Side-chain swaps in a minibinder against a Shewanella DUF6916 protein

The target is a DUF6916 domain-containing protein from Shewanella, possibly just one domain of it.

Target sequence: MHSIEDFNFKNIEAIKGELLLVEDTQGNSLSVTVRGVRTGSAHSGDYESFTTHLVDNEPQRIPQGSYNFSHSKIGQHFLFCTATSATDYEIVINRSKISQSPP

Starting binder: SLEIDDLVVDPEGKSLQEIVILVGDFLNEFMERTVSPERYEEIPFEHAAIIREFQRRLGDGEDPQEAIRKAKEEVRELIQ

A model of the two together, with the target as the first chain:
Amino acid sequence: MHSIEDFNFKNIEAIKGELLLVEDTQGNSLSVTVRGVRTGSAHSGDYESFTTHLVDNEPQRIPQGSYNFSHSKIGQHFLFCTATSATDYEIVINRSKISQSPP
Amino acid sequence: SLEIDDLVVDPEGKSLQEIVILVGDFLNEFMERTVSPERYEEIPFEHAAIIREFQRRLGDGEDPQEAIRKAKEEVRELIQ
């Protein structure tokens, strides 16, 4: 079982240069390349704040919106993706690393 | 028709990622229904920047309702 926590800085860094499958709710899909990942100012030992930078070979194929992003090492995650240019996209993650749930 | 104040999000019990999806999807639909296709093609990165700033505010711990209010106002200003 994959959780949003499997989409994390370390796992994304490890798949730099690899493809993510992007799927909409209609079943259309394409792949984008993980170009890199960077931390945000709030990122710390107890808090994950990071941005995944994605690149497509063809311009304007992904409208801003929510999609399923998947890779065998991170699973499938429904996330909001913004465009920074015709071919570049970002997924921003902000979350606490400290679980309050009992095991 | 779709009005920007139709966006109502109760942040209780939601992760920041869930809030971003709800707000971002609504604002996308609002933009698509409100501006001409020509205008929409001129401002897609400005609109995306508004969403990224909203995400930054949430990540910095700003009250979600206040962050939502600011995102709505910025979209209103963008389309004027």

All structures and binding outcomes here are predictions, with no measurements behind them.

The first mutant combined L16T, F45K, H47N and I51S. Binder L16 had rested on target N94, F45 on the A83–S85 strand and I51 on F80 and T82, while H47 grazed Q64. When these swaps entered the starting design, the initial reference, predicted binding declined sharply. S51 hydrogen-bonded to Q64, but K45 found no stable partner and binder R52 lost its bonds to T82 and A83. Losing nonpolar bulk probably hurt, though no single swap could be blamed.

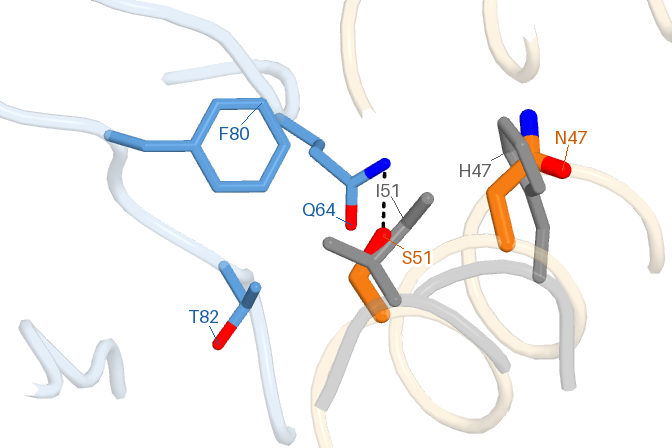
I51S and H47N near Q64, F80 and T82, with old side chains gray, new ones orange and target residues blue. These views use one predicted model apiece and draw its polar contacts as dashes; a bond that most other predictions lack is treated as absent in the text.

I4L changed a binder loop residue with no lasting target contact. With it, the binder was predicted to grip about the same. Leucine stayed off the interface too.

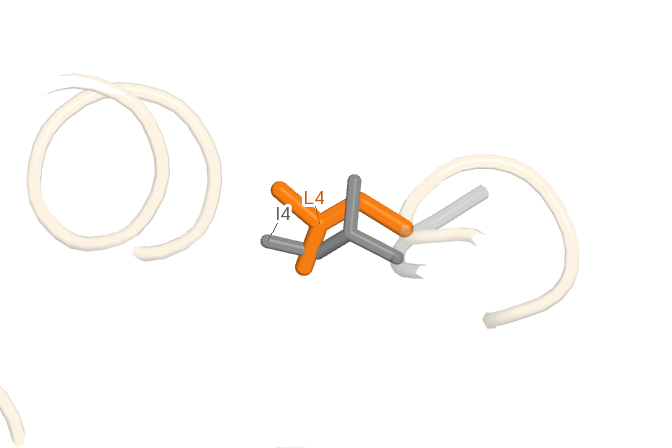
I4L, with no target residue close enough to draw.

E3S removed a charge from the same loop, also clear of the target. This mutant seemed, in the prediction, to bind about as strongly as the reference. Serine found no partner, and the swap was not kept.

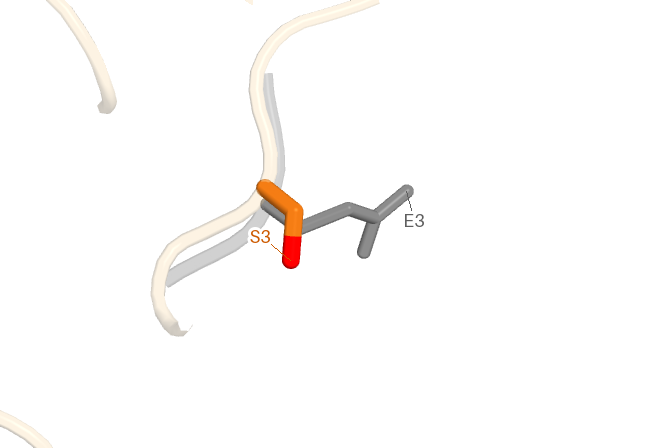
E3S, with no target residue within drawing range.

R52Y replaced an arginine on the binder's second helix that hydrogen-bonded to target T82 and the A83 backbone and formed a salt bridge with E90. With tyrosine in place, the binder was predicted to fall far short of the reference. No reliable binding pose emerged. A rigid, neutral ring probably could not reproduce arginine's reach and spread of hydrogen-bond donors.

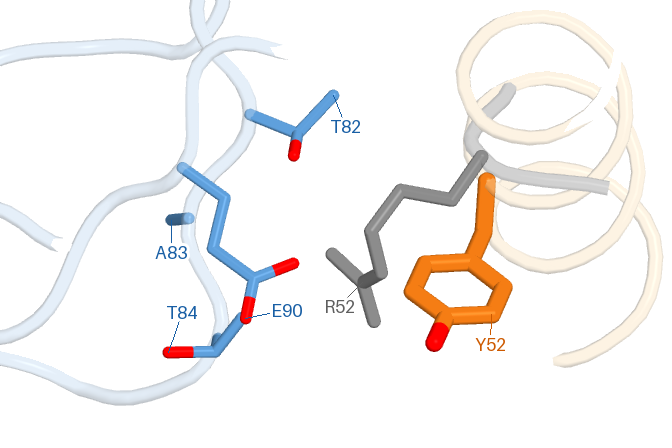
R52Y laid onto the earlier pose, beside target T82, A83, T84 and E90.

Next came L16E, N28S, H47N and D60W. Binder L16 had touched target N94, N28 had bonded to the backbone and side chain of Q64, H47 had brushed Q64, and D60 had skimmed S41 and A42. The computed verdict was a badly impaired binder. The pose shifted, and although W60 met A42, S28 lacked the Q64 backbone bond and binder R52 lost its bond to A83. The shorter serine may have contributed.

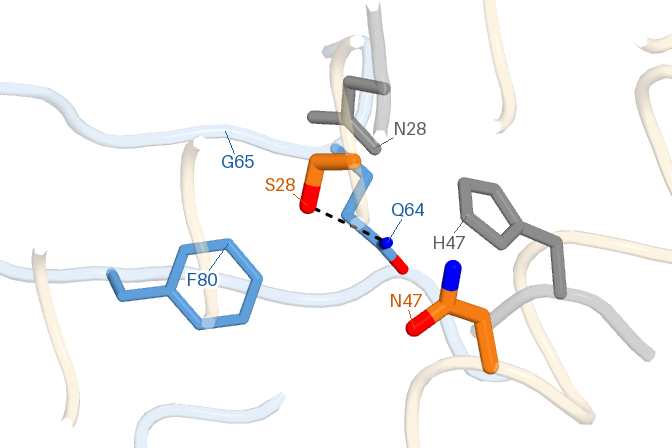
N28S and H47N near target Q64, G65 and F80.

D25H altered a residue on the binder's first helix that hydrogen-bonded to target S66. Predicted binding worsened greatly, and the mutant could not be placed with confidence. A small, charged acceptor may suit the serine hydroxyl better than a ring does.

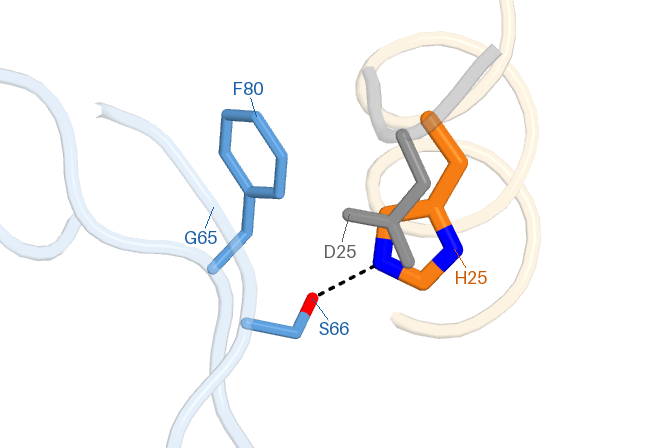
D25H near target G65, S66 and F80.

D25Q, N28A, F45Y and G59P changed the binder's partners for target S66, Q64, A83–S85 and Y47, respectively. When they were introduced, modelled binding dropped steeply. Q25 still bonded to S66, and Y45 added a bond to the A86 backbone. However, A28 lost the Q64 bonds, and P59 traded a backbone bond to Y47 for packing against A42, Y47 and N94. Proline, which lacks an amide hydrogen, may also have strained the helix.

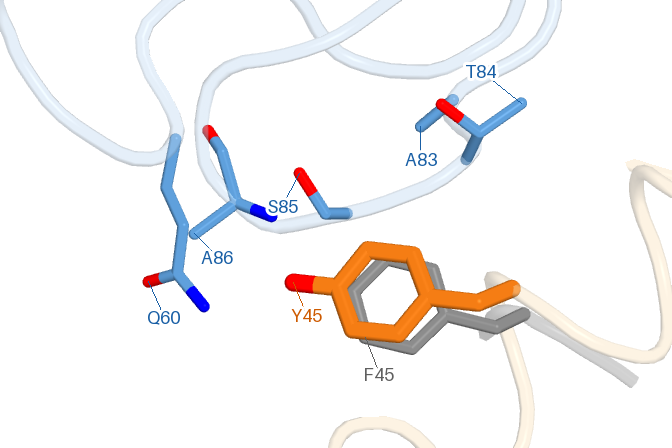
F45Y near target Q60 and A83–A86.

L16F, Q17H, V20M and R52Q were tried together. Binder L16 had lain on target N94, Q17 loosely beside L79, I93 and N94, V20 on F80, and R52 across T82, A83 and E90. This binder was predicted to grip far worse. The pose moved, putting H17 on D46 and M20 on Y47 and leaving F16 without a partner. Q52 kept a bond to T82 but none to A83 or E90, which plausibly weakened the anchoring.

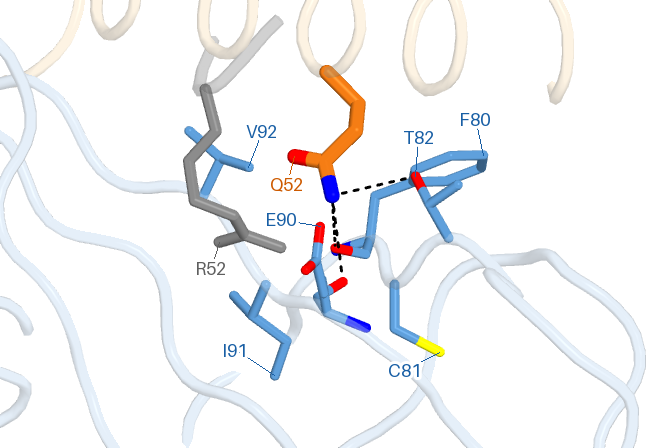
R52Q near target F80–T82 and E90–V92, with the old binder laid onto the new pose.

L16W, D25E, H47L and R52H replaced binder residues touching target N94, S66, Q64 (lightly) and the T82, A83 and E90 patch, respectively. The mutant seemed, by prediction, to bind much less strongly than the reference. It had no dependable pose to inspect, but it altered positions 25 and 52, each already sensitive alone.

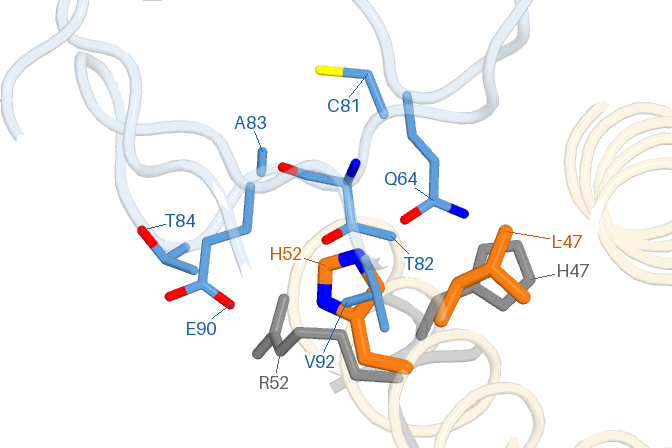
R52H and H47L laid onto the earlier pose, near target Q64, C81–T84, E90 and V92.

A48G removed a methyl group on the second helix that had grazed target Q64, T82 and A83. With glycine in place, the binder was predicted to outbind the reference. The G48 backbone bonded to Q64, binder F45 extended onto A86 and R52 settled against E90, although L16 loosened from N94. The helix probably sat closer without the methyl. This mutant became the reference.

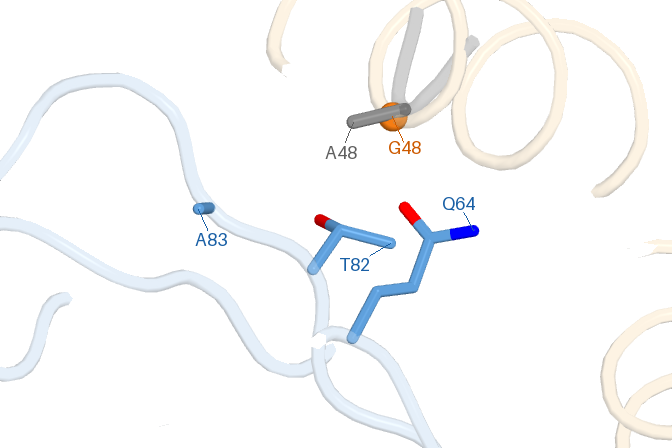
A48G near target Q64, T82 and A83.

Q17V, N28L, G48F and I51W followed. Binder Q17 had skimmed target F78, L79, V92 and I93, N28 and G48 had bonded to Q64, and I51 had covered F80 and T82. The computed verdict was a severely impaired binder, with no trustworthy pose. Large rings at 48 and 51 may have crowded the interface, and leucine could not supply N28's hydrogen bonds.

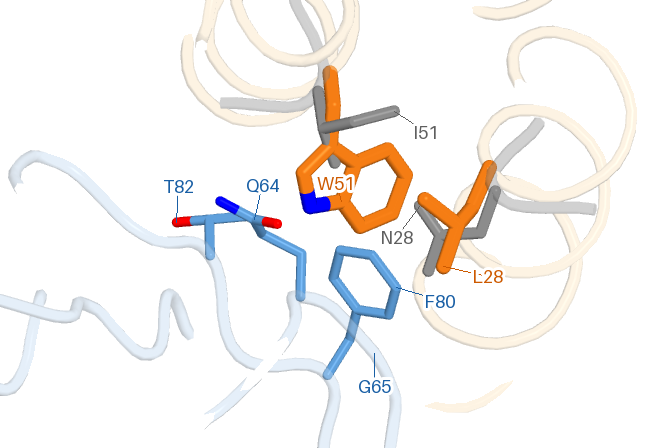
I51W and N28L near target Q64, G65, F80 and T82.

F45M replaced the binder ring lying along target A83–A86. Predicted binding worsened. Methionine reached only T84, suggesting that this stretch favors a broad, flat side chain over a thin, flexible one.

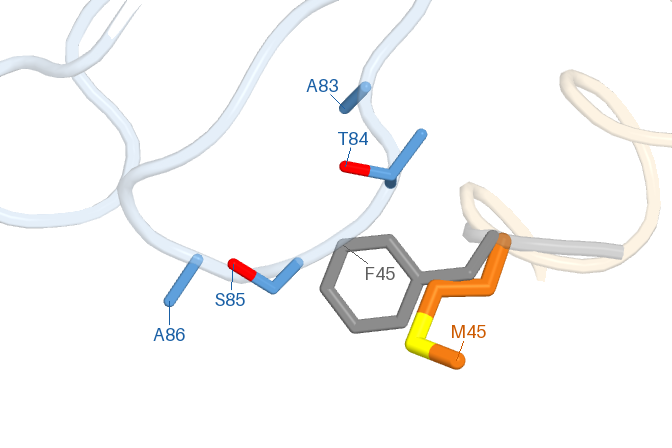
F45M beside target A83–A86.

I51E put a charge where the binder had pressed against target F80 and T82. When it was introduced, modelled binding declined. E51 kept only the F80 contact, and binder Q55 lost a bond to the V92 backbone. A carboxylate was probably costly to bury against phenylalanine.

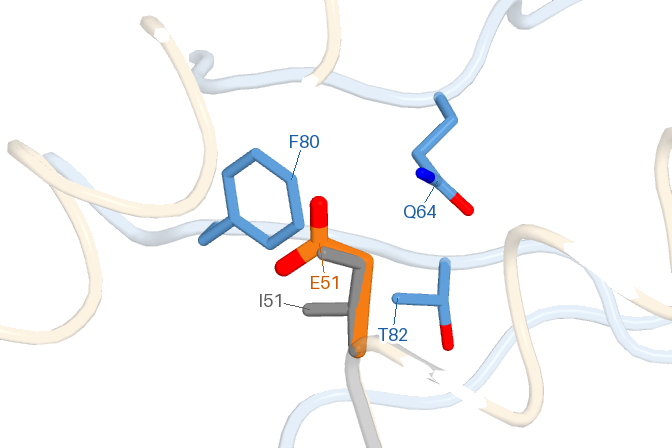
I51E near target Q64, F80 and T82.

D25N, F45H, R52I and Q55D changed the binder's partners for target S66, for A83–A86, for T82, A83 and E90, and for V92 and N94, respectively. With them, the binder was predicted to grip much worse. N25, H45 and D55 made hydrogen bonds to S66, T84 and N94, but H45 gave up the broad packing and I52 merely leaned on T82. The new bonds apparently could not offset those losses.

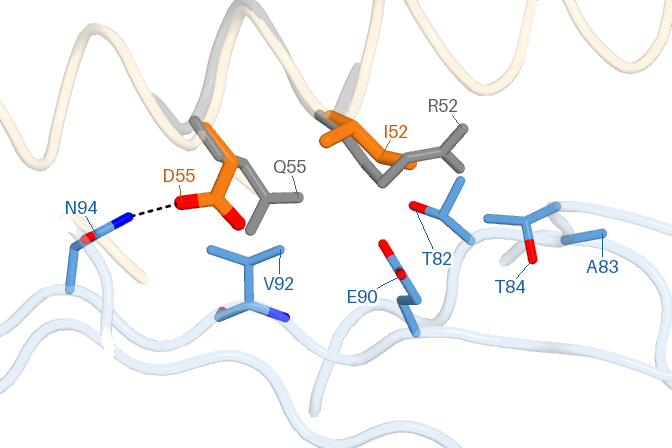
R52I and Q55D near target T82–T84, E90, V92 and N94.

P44Q changed a second-helix proline with no persistent target contact. The mutant seemed, in the prediction, to bind more strongly than the reference, and replaced it. Q44 only brushed target Q60 and Q64, so contacts hardly explained the gain. Removing proline may have eased the helix geometry.

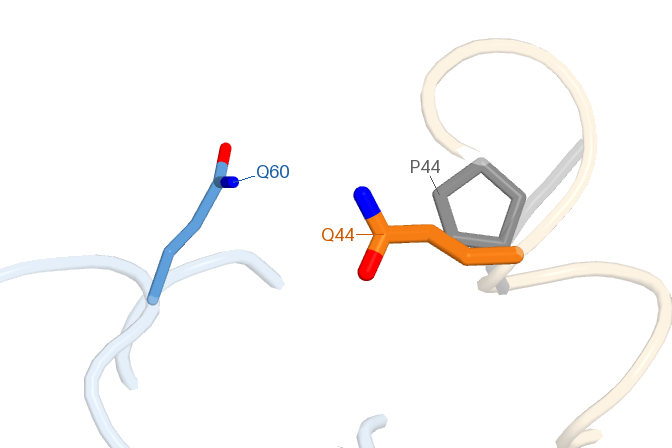
P44Q near target Q60.

L16F enlarged a binder residue that by then only skimmed target Y47 and N94. With it in place, the binder was predicted to match the reference. F16 lay against V92 and N94, and binder Q17 bonded to both their backbones, but R52 left E90 and Q55 lost its V92 bond. Gains and losses apparently cancelled, and the reference stayed.

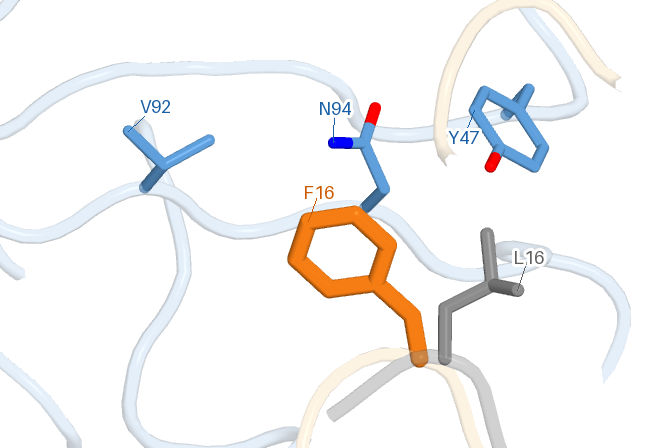
L16F near target Y47, V92 and N94.

N28S, R52H, L58F and D60S came next. Binder N28 had bonded to the target's Q64 backbone, R52 to T82, A83 and E90, and D60 to S41, while L58 grazed Y47. The computed verdict was a greatly impaired binder. S28 bonded to the Q64 side chain and F58 met N94, but S60 lost contact. H52 reached E90 while missing T82 and A83, hinting that those strand bonds mattered.

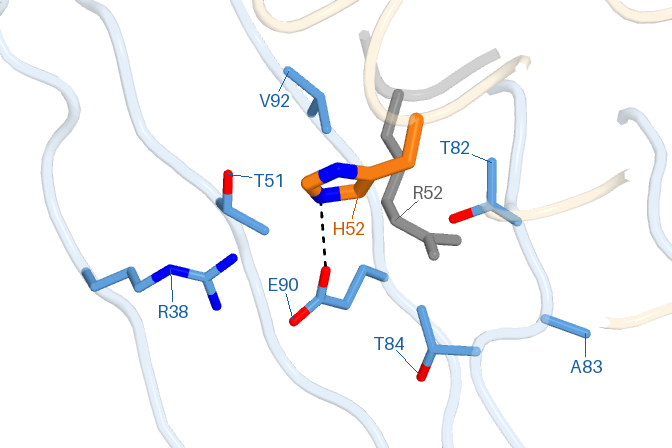
R52H near target R38, T51, T82–T84, E90 and V92.

L16F, R33Q, F45Y and H47F were then combined. Binder L16 had lightly touched target Y47 and N94, R33 had no steady partner, F45 lay along A83–A86, and H47 bonded to Q64. Predicted binding improved, and this mutant became the reference. F16 brought the same trade as before, Q33 stayed clear, F47 rested on Q64, and Y45 kept its ring on A83–S85 while bonding to the A86 backbone. Since L16F alone was neutral, the other swaps or their combination likely supplied the gain.

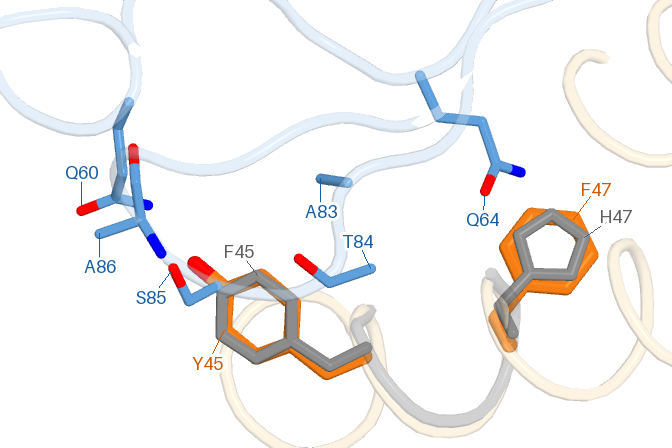
F45Y and H47F near target Q60, Q64 and A83–A86.

G24V added a branched side chain where the first helix just grazed target F80. When it was introduced, predicted binding fell sharply. V24 pressed on F80 and binder R52 regained its E90 salt bridge, but F16 came away from V92 and N94, and Q17 from L79. Valine probably wedged that end of the helix off the target.

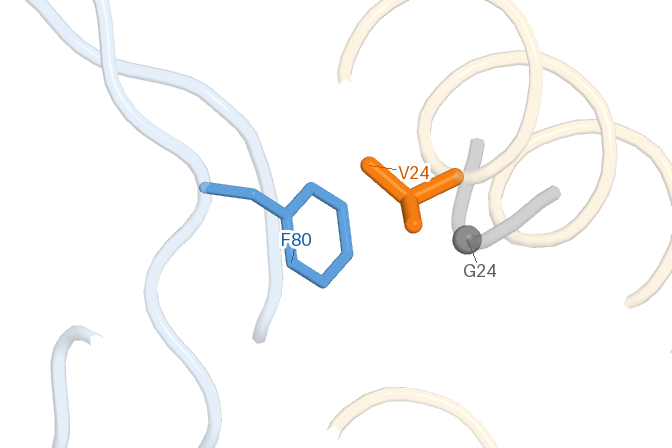
G24V beside target F80.

The best design carried L16F, R33Q, P44Q, F45Y, H47F and A48G. It had a confidently modelled interface and was predicted to bind far better than the start.

Final binder: SLEIDDLVVDPEGKSFQEIVILVGDFLNEFMEQTVSPERYEEIQYEFGAIIREFQRRLGDGEDPQEAIRKAKEEVRELIQ

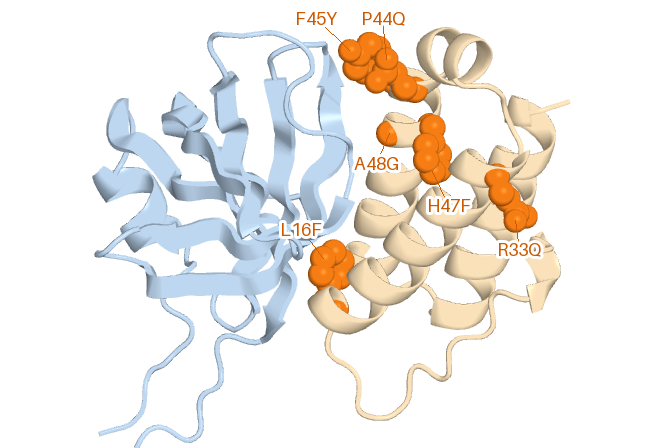
The final complex, with the target pale blue, the binder pale orange and changed side chains as orange spheres.

The predictions favor two helices lying close against the target's strands. They want nonpolar side chains at binder positions 20, 21 and 51 over target F78, F80 and T82, and an aromatic ring at 45 along A83–A86. Binder R52 should stay, apparently more for its bonds to T82 and A83 than for the E90 salt bridge, which the best design lacked. The favored polar contacts also pair binder D25 with target S66, N28 with Q64, and Q17 with the V92 and N94 backbones, while Q55 rests on V92. Glycine is preferred at 24 and 48, and glutamine over proline at 44. The changes to avoid are bulk at those glycines, a charge at 51, loss of the ring at 45, and replacement of D25 or R52.